User: A tyrosine on one of the target's loops sits amid a cluster of binder side chains, with more tyrosines nearby. The target is bacterial D,D-heptose 1,7-bisphosphate phosphatase: MKNKALFLDRDGTINVDYAYVYKTEDFKFVDGIVELCQKAQEKGYKIIVITNQSGVERGYYTFDDMNNFNEFMKSEFEKSGVKITDIYCCPYLEHPDRKPAPGMFIRAGKEHNIDMKNSVSTGDKKRDIDAARASGIVKNFLFSDKEEADYQTVKKLTDIIQYL

The starting design is a 75-residue minibinder: MDYDRLSEREQVKLYFEYVFEGIRREARRRGSRRARRRARAAVEELRALARRAAETRDVRAFRAAADRLLARFLR

Computed backbone of the complex, before any changes:
Amino acid sequence: MKNKALFLDRDGTINVDYAYVYKTEDFKFVDGIVELCQKAQEKGYKIIVITNQSGVERGYYTFDDMNNFNEFMKSEFEKSGVKITDIYCCPYLEHPDRKPAPGMFIRAGKEHNIDMKNSVSTGDKKRDIDAARASGIVKNFLFSDKEEADYQTVKKLTDIIQYL
Amino acid sequence: MDYDRLSEREQVKLYFEYVFEGIRREARRRGSRRARRRARAAVEELRALARRAAETRDVRAFRAAADRLLARFLR
């Protein structure tokens, strides 16, 4: 039996995006993300993070900085009873894994036995939605205060709960 | 690139890249430990400006402050 997942972008969806954030003291949850994850987990969704991290290739922070931030993020979620199943990062500016390409989503689906059709995604950029769609996810929510043609938008992350 | 069509967060990120690269390029040109130390301090100030921009959603103020930062660093 396959699992369902909630797929999340990191910067701008989980944590406030201060541009190339890497310091744990700069970590701040986006409003509603913890509640969304709690509700998804209650309904049996695995929580999987899919993130472009080109700051590594750009030299703005190191791979170790990125890993430290991700581990801190996981520990912050655990304080609210949320378990992050896995985190997929693309540290490259040009790579088949880099969103909008679906490589990280597809790999997560295989590694965690995910039913992509019955899974949910959200992210704050069109490329997050484009990558998720290309992987077979049909419930994809662009987190934005602007409506966009061809995208289902939500202005609050908690609006996604009704689709879980 | 049409900067004005980008979201506020994207505009901040692209301008952050522009200023960061300017700081890094100048520090590399000077080549000293002092230049590298000054560059690290300037980058920390740039990060503080970007944090403020995310909170205020004022991209124009961010660009103006970041321009002043880069100009100061280049002197």

How do the two meet?

Model: That tyrosine is the target's Tyr60. The binder's first helix lies against it and the target's Asp17, Ala19 and Tyr20, while the second reaches the target's Tyr18, Tyr22 and Asp26. All structures and outcomes here come from computer modelling, not measurement. Each round mutates the binder and is compared with the parent, the best design so far.

User: The first round is F20L/R57K. Binder Phe20, in helix 1, rests on target Tyr60, and binder Arg57, in a loop, forms a salt bridge with target Asp145. What happens?

Model: Predicted binding is much weaker, and the model cannot place the binder reliably. Both mutations are conservative, and the contacts don't explain so large a loss.

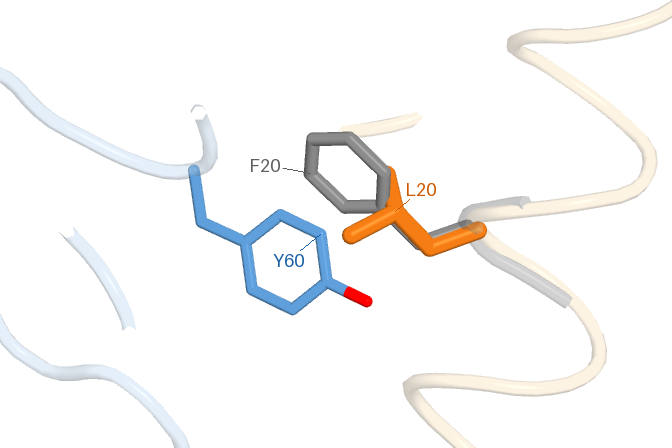
F20L overlaid on the parent's pose near Tyr60, with the old side chain gray, the new one orange and target residues blue. These views use one predicted model apiece and draw its polar contacts as dashes; a bond that most other predictions lack is treated as absent in the text.

User: What about R9Y/R47Q? In helix 1, Arg9 touches target Asp17 and pairs with Asp124. In helix 2, Arg47 hydrogen-bonds to the backbone of target Tyr20 and Tyr60 and lies against Tyr22.

Model: Predicted affinity decreases sharply, with no dependable pose. Glutamine may be too short to link both target loops as arginine does, though R9Y could contribute.

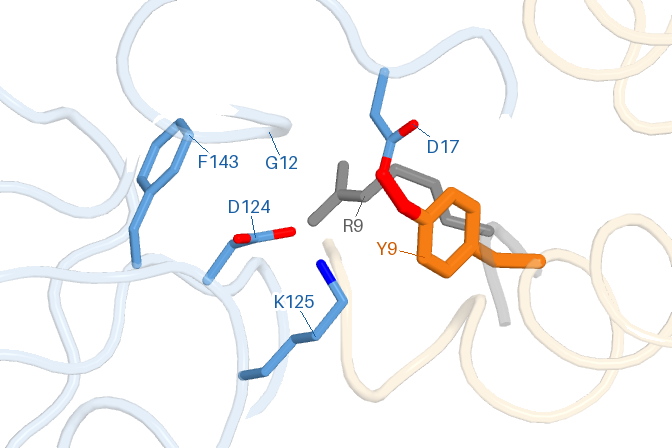
R9Y near target Asp17, Asp124 and Lys125.

User: And F16I/F20E? Phe16, in helix 1, covers target Ala19, Tyr20 and Tyr60, and Phe20 also meets Tyr60.

Model: The pair is computed to be highly unfavorable, leaving the pose uncertain. Removing both rings while adding a charge probably spoils the packing against the tyrosines.

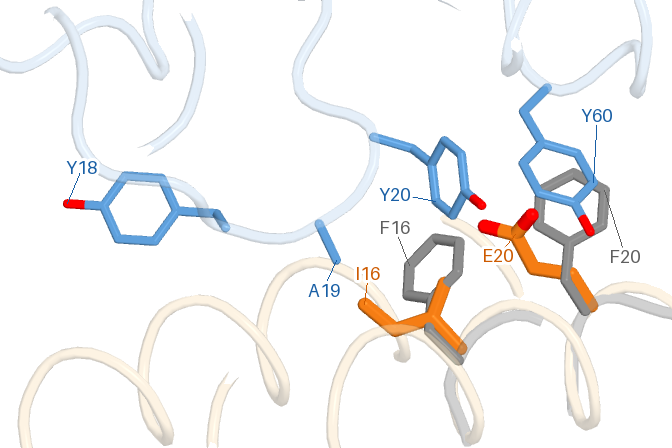
F16I/F20E overlaid on the parent's pose near target Ala19, Tyr20 and Tyr60.

User: E17L/F20L changes Phe20 along with Glu17, which hydrogen-bonds to target Tyr20, packs against Tyr20 and Tyr60, and pairs with Arg58. How does it fare?

Model: It is far inferior by the score, and no clear complex emerges. Leucine can supply neither the hydrogen bond nor the charge, but F20L also appeared in an earlier loss, so the cause is ambiguous.

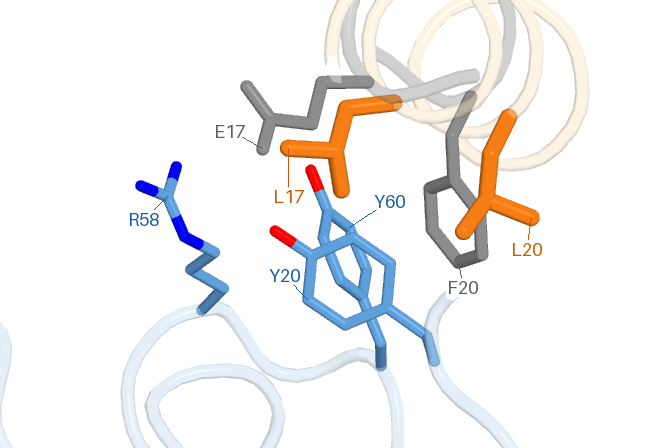
E17L/F20L near target Tyr20, Arg58 and Tyr60.

User: What of A50G/E55P, in helix 2? Ala50 grazes target Tyr18 and Ala19, and Glu55 just brushes Tyr18.

Model: Predicted binding is far weaker, without a trustworthy pose. Glycine and proline both tend to destabilize helices, which may matter more than these faint contacts.

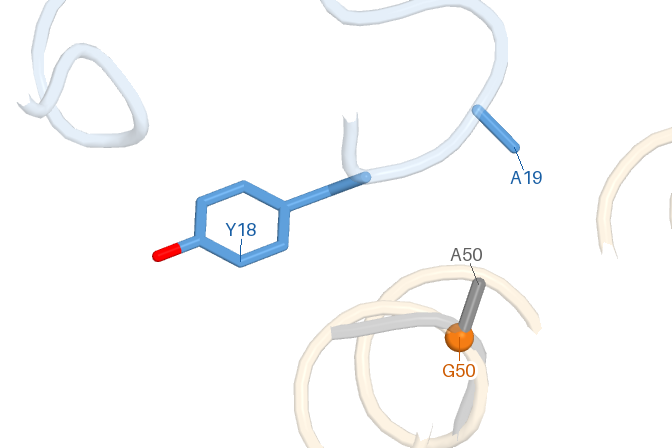
A50G overlaid on the parent's pose near target Tyr18 and Ala19.

User: Next is F16W/R51I. Phe16 sits on target Ala19, Tyr20 and Tyr60, while Arg51, in helix 2, leans on target Tyr18 and forms a salt bridge with Asp26.

Model: Predicted affinity decreases steeply, and the binder's placement is unresolved. Tryptophan may crowd the site, and isoleucine cannot pair with aspartate; the two effects can't be separated.

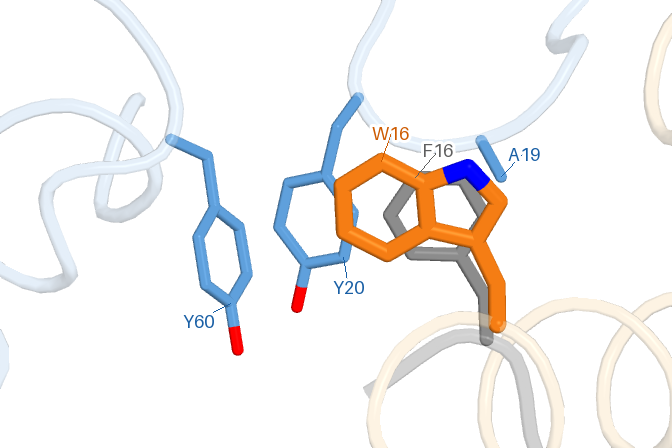
F16W near target Ala19, Tyr20 and Tyr60.

User: What does F20A/R24L do? Phe20 contacts target Tyr60, and Arg24, a helical turn later, hydrogen-bonds to the backbone of target Arg58.

Model: Predicted binding is essentially unchanged, so the parent stays. Ala20 and Leu24 both pack against Tyr60, so leucine may make up for the missing ring. Binder Glu44 gains a hydrogen bond to target Tyr22, while binder Arg57 loses its salt bridge.

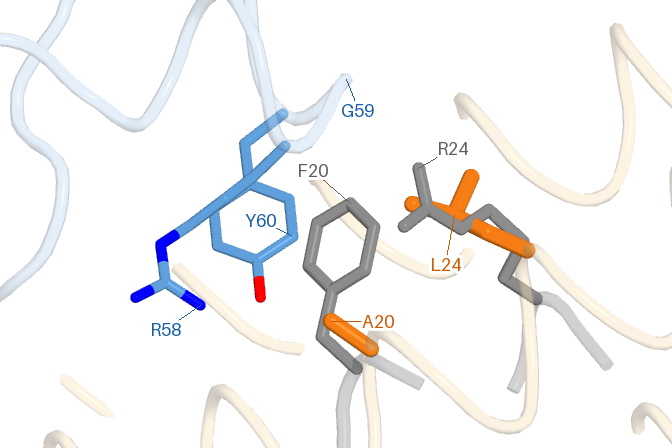
F20A/R24L near target Arg58, Gly59 and Tyr60.

User: And E17M/R47L? Glu17 engages target Tyr20, Arg58 and Tyr60, and Arg47 holds the backbone of Tyr20 and Tyr60.

Model: This is computed to be strongly unfavorable, with no settled pose. Hydrophobic side chains can't reproduce those polar contacts, a likely cost at either position.

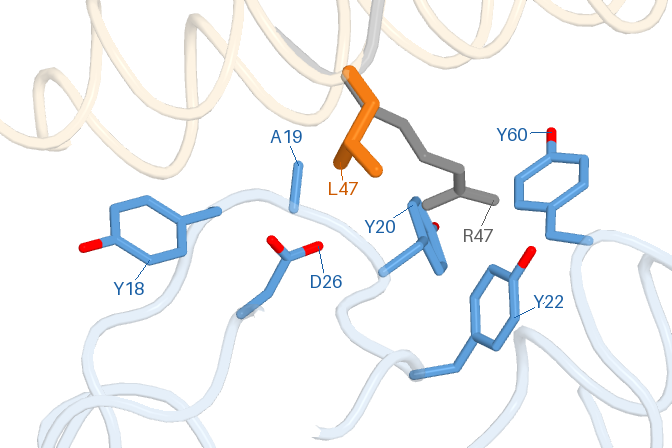
R47L overlaid on the parent's pose near target Tyr20, Tyr22 and Tyr60.

User: How about E8L/A54I? Glu8, in helix 1, has no persistent contact with the target, and Ala54, in helix 2, sits against target Tyr18.

Model: Predicted binding is stronger, and this becomes the parent. Ile54 packs against Tyr18 and binder Glu55 now does too, though Arg57 loses its salt bridge. Leu8 makes no lasting contact. Fuller coverage of the tyrosine ring is the likelier explanation, but the mutations aren't tested separately.

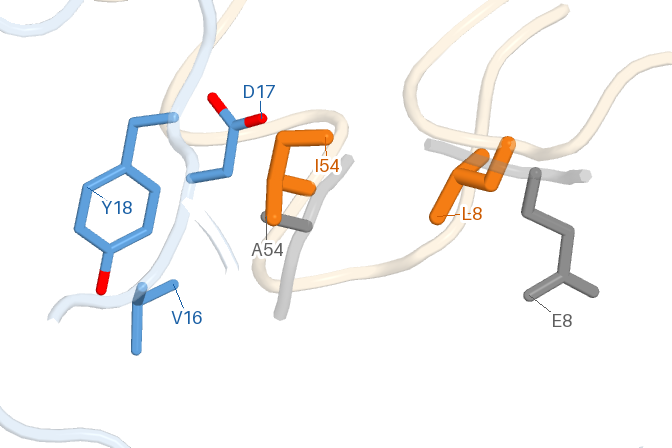
E8L/A54I near target Val16, Asp17 and Tyr18.

User: E17W/R47V alters Glu17, the partner of target Tyr20 and Arg58, and Arg47, which spans target Tyr20 and Tyr60. What results?

Model: Predicted affinity decreases greatly, and the pose is unreliable. Tryptophan brings bulk without charge, and valine is short and nonpolar, so probably neither suits these partners.

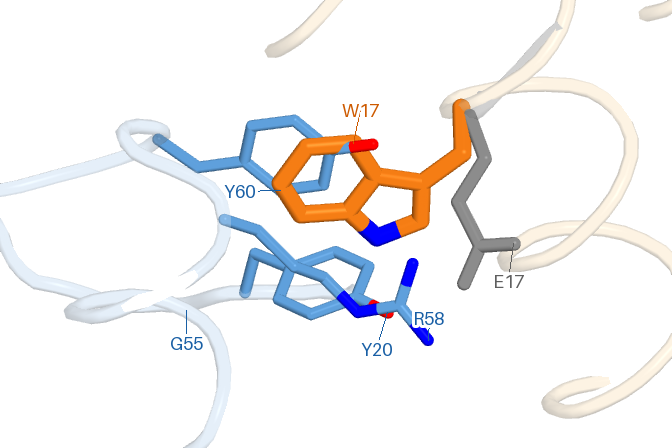
E17W overlaid on the parent's pose near target Tyr20, Arg58 and Tyr60.

User: And R47M/E55V? Arg47 has its backbone hydrogen bonds, and Glu55 rests on target Tyr18.

Model: By the score it is much inferior, again lacking a credible pose. Methionine is long but cannot donate hydrogen bonds, hinting that length alone isn't enough at position 47. Valine, a poor helix former, may add to the loss.

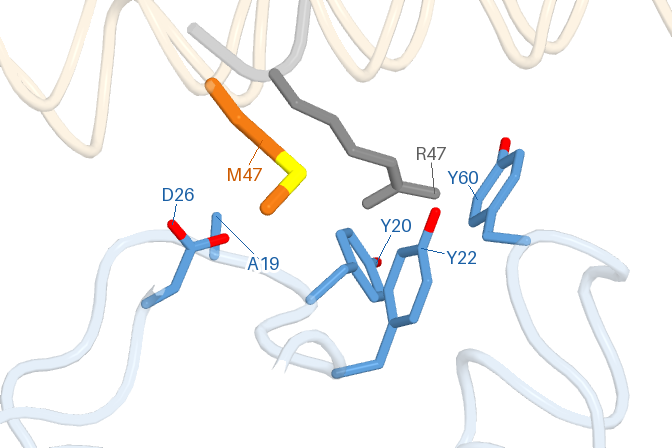
R47M near target Tyr20, Tyr22 and Tyr60.

User: What about E17D/R24H? Glu17 pairs with the side chain of target Arg58, and Arg24 bonds to its backbone.

Model: Predicted binding is much weaker. The binder's Asp17 keeps glutamate's contacts and adds a hydrogen bond to target Tyr60, but binder Glu21 loses its own bond to that tyrosine, and His24 has no stable contact. Since R24L was tolerated alongside F20A, the lost backbone bond is probably not the whole explanation.

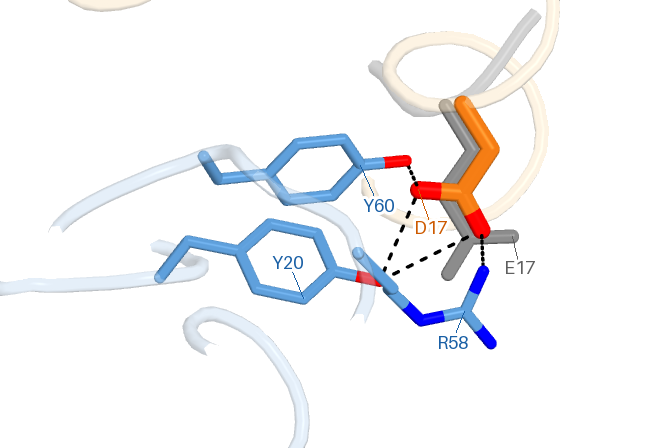
E17D near target Tyr20, Arg58 and Tyr60.

User: Then comes K13Y/R24Y. Lys13, in helix 1, pairs with target Asp17, touches Ala19 and Tyr20, and lies near the like-charged Lys125. Arg24 bonds to the backbone of target Arg58.

Model: The combination is computed to be very unfavorable, and the binder finds no convincing position. Losing the salt bridge or accommodating the added rings may outweigh any relief of charge repulsion.

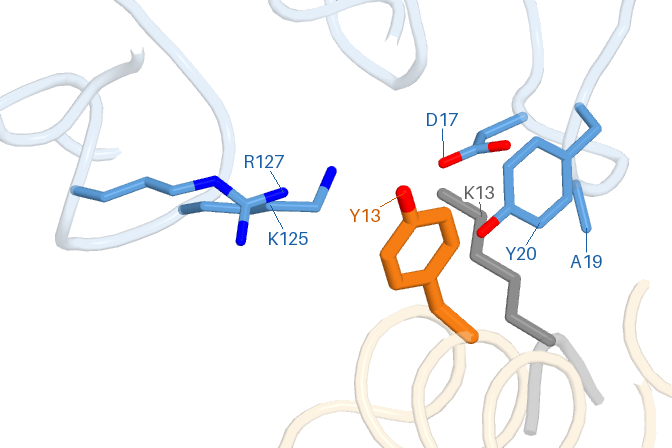
K13Y near target Asp17, Ala19, Tyr20 and Lys125.

User: How does R47S/R51Q fare? Arg47 bonds to the backbone of target Tyr20 and Tyr60, and Arg51 contacts target Tyr18 and Asp26.

Model: Predicted affinity decreases heavily, with the pose in doubt. Serine is polar but probably too short to reach both loops, and glutamine gives up a salt bridge.

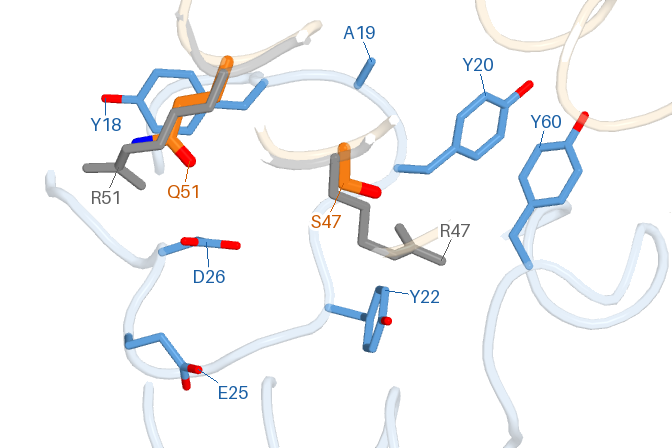
R47S/R51Q near target Tyr18, Tyr20, Asp26 and Tyr60.

User: And R9S/A50S? Arg9 touches target Asp17 and pairs with Asp124, close to the positive Lys125. Ala50 lightly touches target Tyr18 and Ala19.

Model: This is superior by the score and is carried forward as the parent. Ser9 hydrogen-bonds to target Asp17, and Ser50 to the backbone of Tyr18. Small hydroxyl groups seem to fit these spots, and less repulsion from Lys125 may offset the lost salt bridge. Either mutation could be responsible.

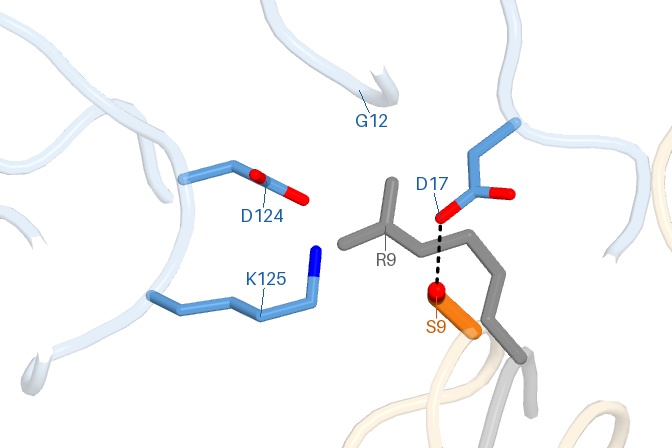
R9S near target Asp17, Asp124 and Lys125.

User: What happens with E21P/E55R? Glu21, in helix 1, hydrogen-bonds to target Tyr60, and Glu55 now hydrogen-bonds to target Tyr18 while resting on it.

Model: Predicted binding is far weaker. Pro21 and Arg55 only skim their tyrosines, and binder Ser50 loses its backbone bond. The missing hydrogen bonds probably matter, and proline may also distort helix 1.

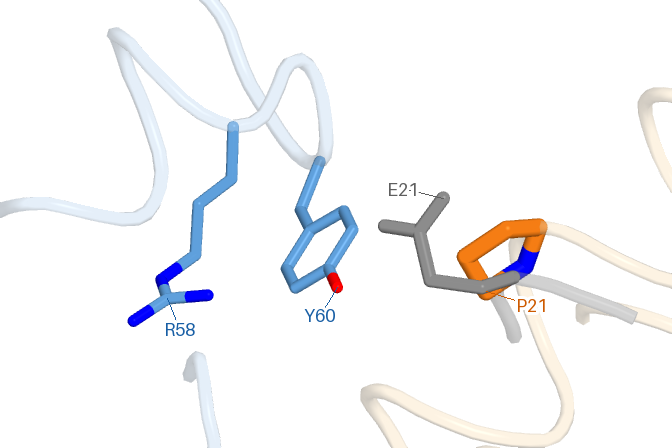
E21P near target Arg58 and Tyr60.

User: And E21S/E44K? Glu21 bonds to target Tyr60, and Glu44, in helix 2, forms a salt bridge with target Lys23.

Model: It is computed to be strongly unfavorable. Neither new residue stays in contact with the target. Serine probably falls short of Tyr60, and lysine puts a positive charge where Lys23 had an acidic partner.

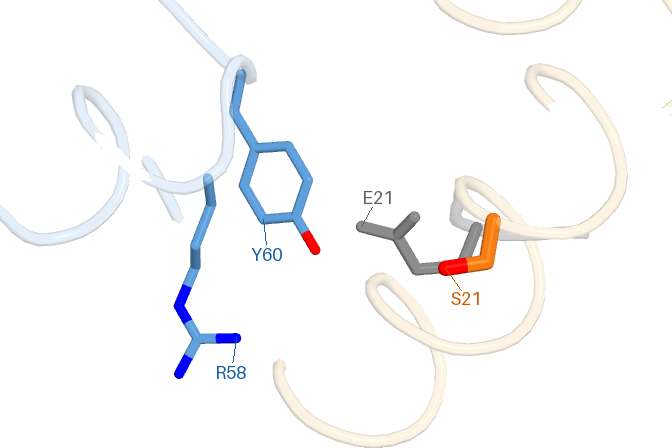
E21S near target Arg58 and Tyr60.

User: What about E21D/R51Q, changing Glu21 at target Tyr60 and Arg51 at target Tyr18 and Asp26?

Model: Predicted affinity holds about level, and the parent is kept. Asp21 retains the hydrogen bond to Tyr60 and also packs against it, while Gln51 stays on Tyr18 without the salt bridge. That bridge looks dispensable here, which points to R47S as the likelier cause of the R47S/R51Q loss.

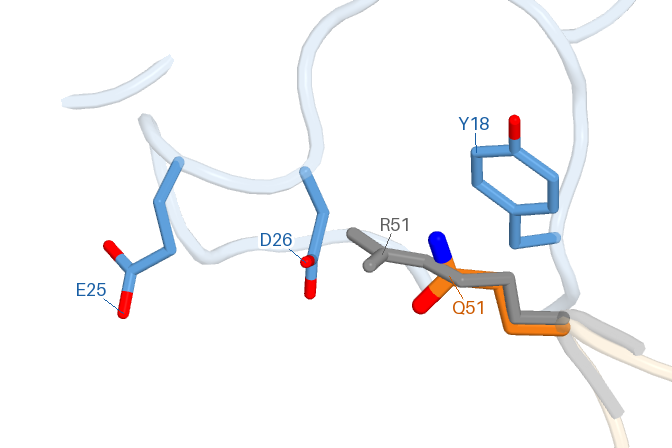
R51Q near target Tyr18, Glu25 and Asp26.

User: Which design is best overall?

Model: The one carrying E8L/R9S/A50S/A54I: MDYDRLSLSEQVKLYFEYVFEGIRREARRRGSRRARRRARAAVEELRALSRRAIETRDVRAFRAAADRLLARFLR

Its predicted binding is much stronger than the starting design's, and the interface is modelled with confidence.

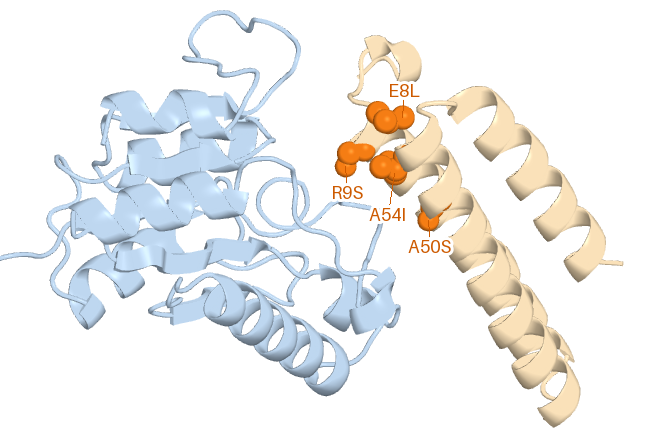
The final complex, with the target pale blue, the binder pale orange and the mutated side chains as orange spheres.

User: So what does this target want from a binder?

Model: The predictions favor a mix of packing and hydrogen bonding around its tyrosines. At the target's Tyr20 and Tyr60, that means keeping binder Phe16 for packing, Glu17 for its hydrogen bond and its pairing with target Arg58, an acidic residue at 21, and Arg47 to link the two loops. Every variant replacing Phe16, Glu17 or Arg47 has far weaker predicted binding, though each carries a second mutation.

At the target's Tyr18, they favor a larger hydrophobic residue at binder position 54, serine at 50 and the original Glu55. Binder Ser9 and Lys13 suit target Asp17, and binder Glu44 complements target Lys23. Binder positions 20, 24 and 51 allow some change, but only in particular combinations.

The predictions argue against proline or glycine in the contacting helices, hydrophobic replacements for the central polar residues, and a positive charge facing the target's Lys23.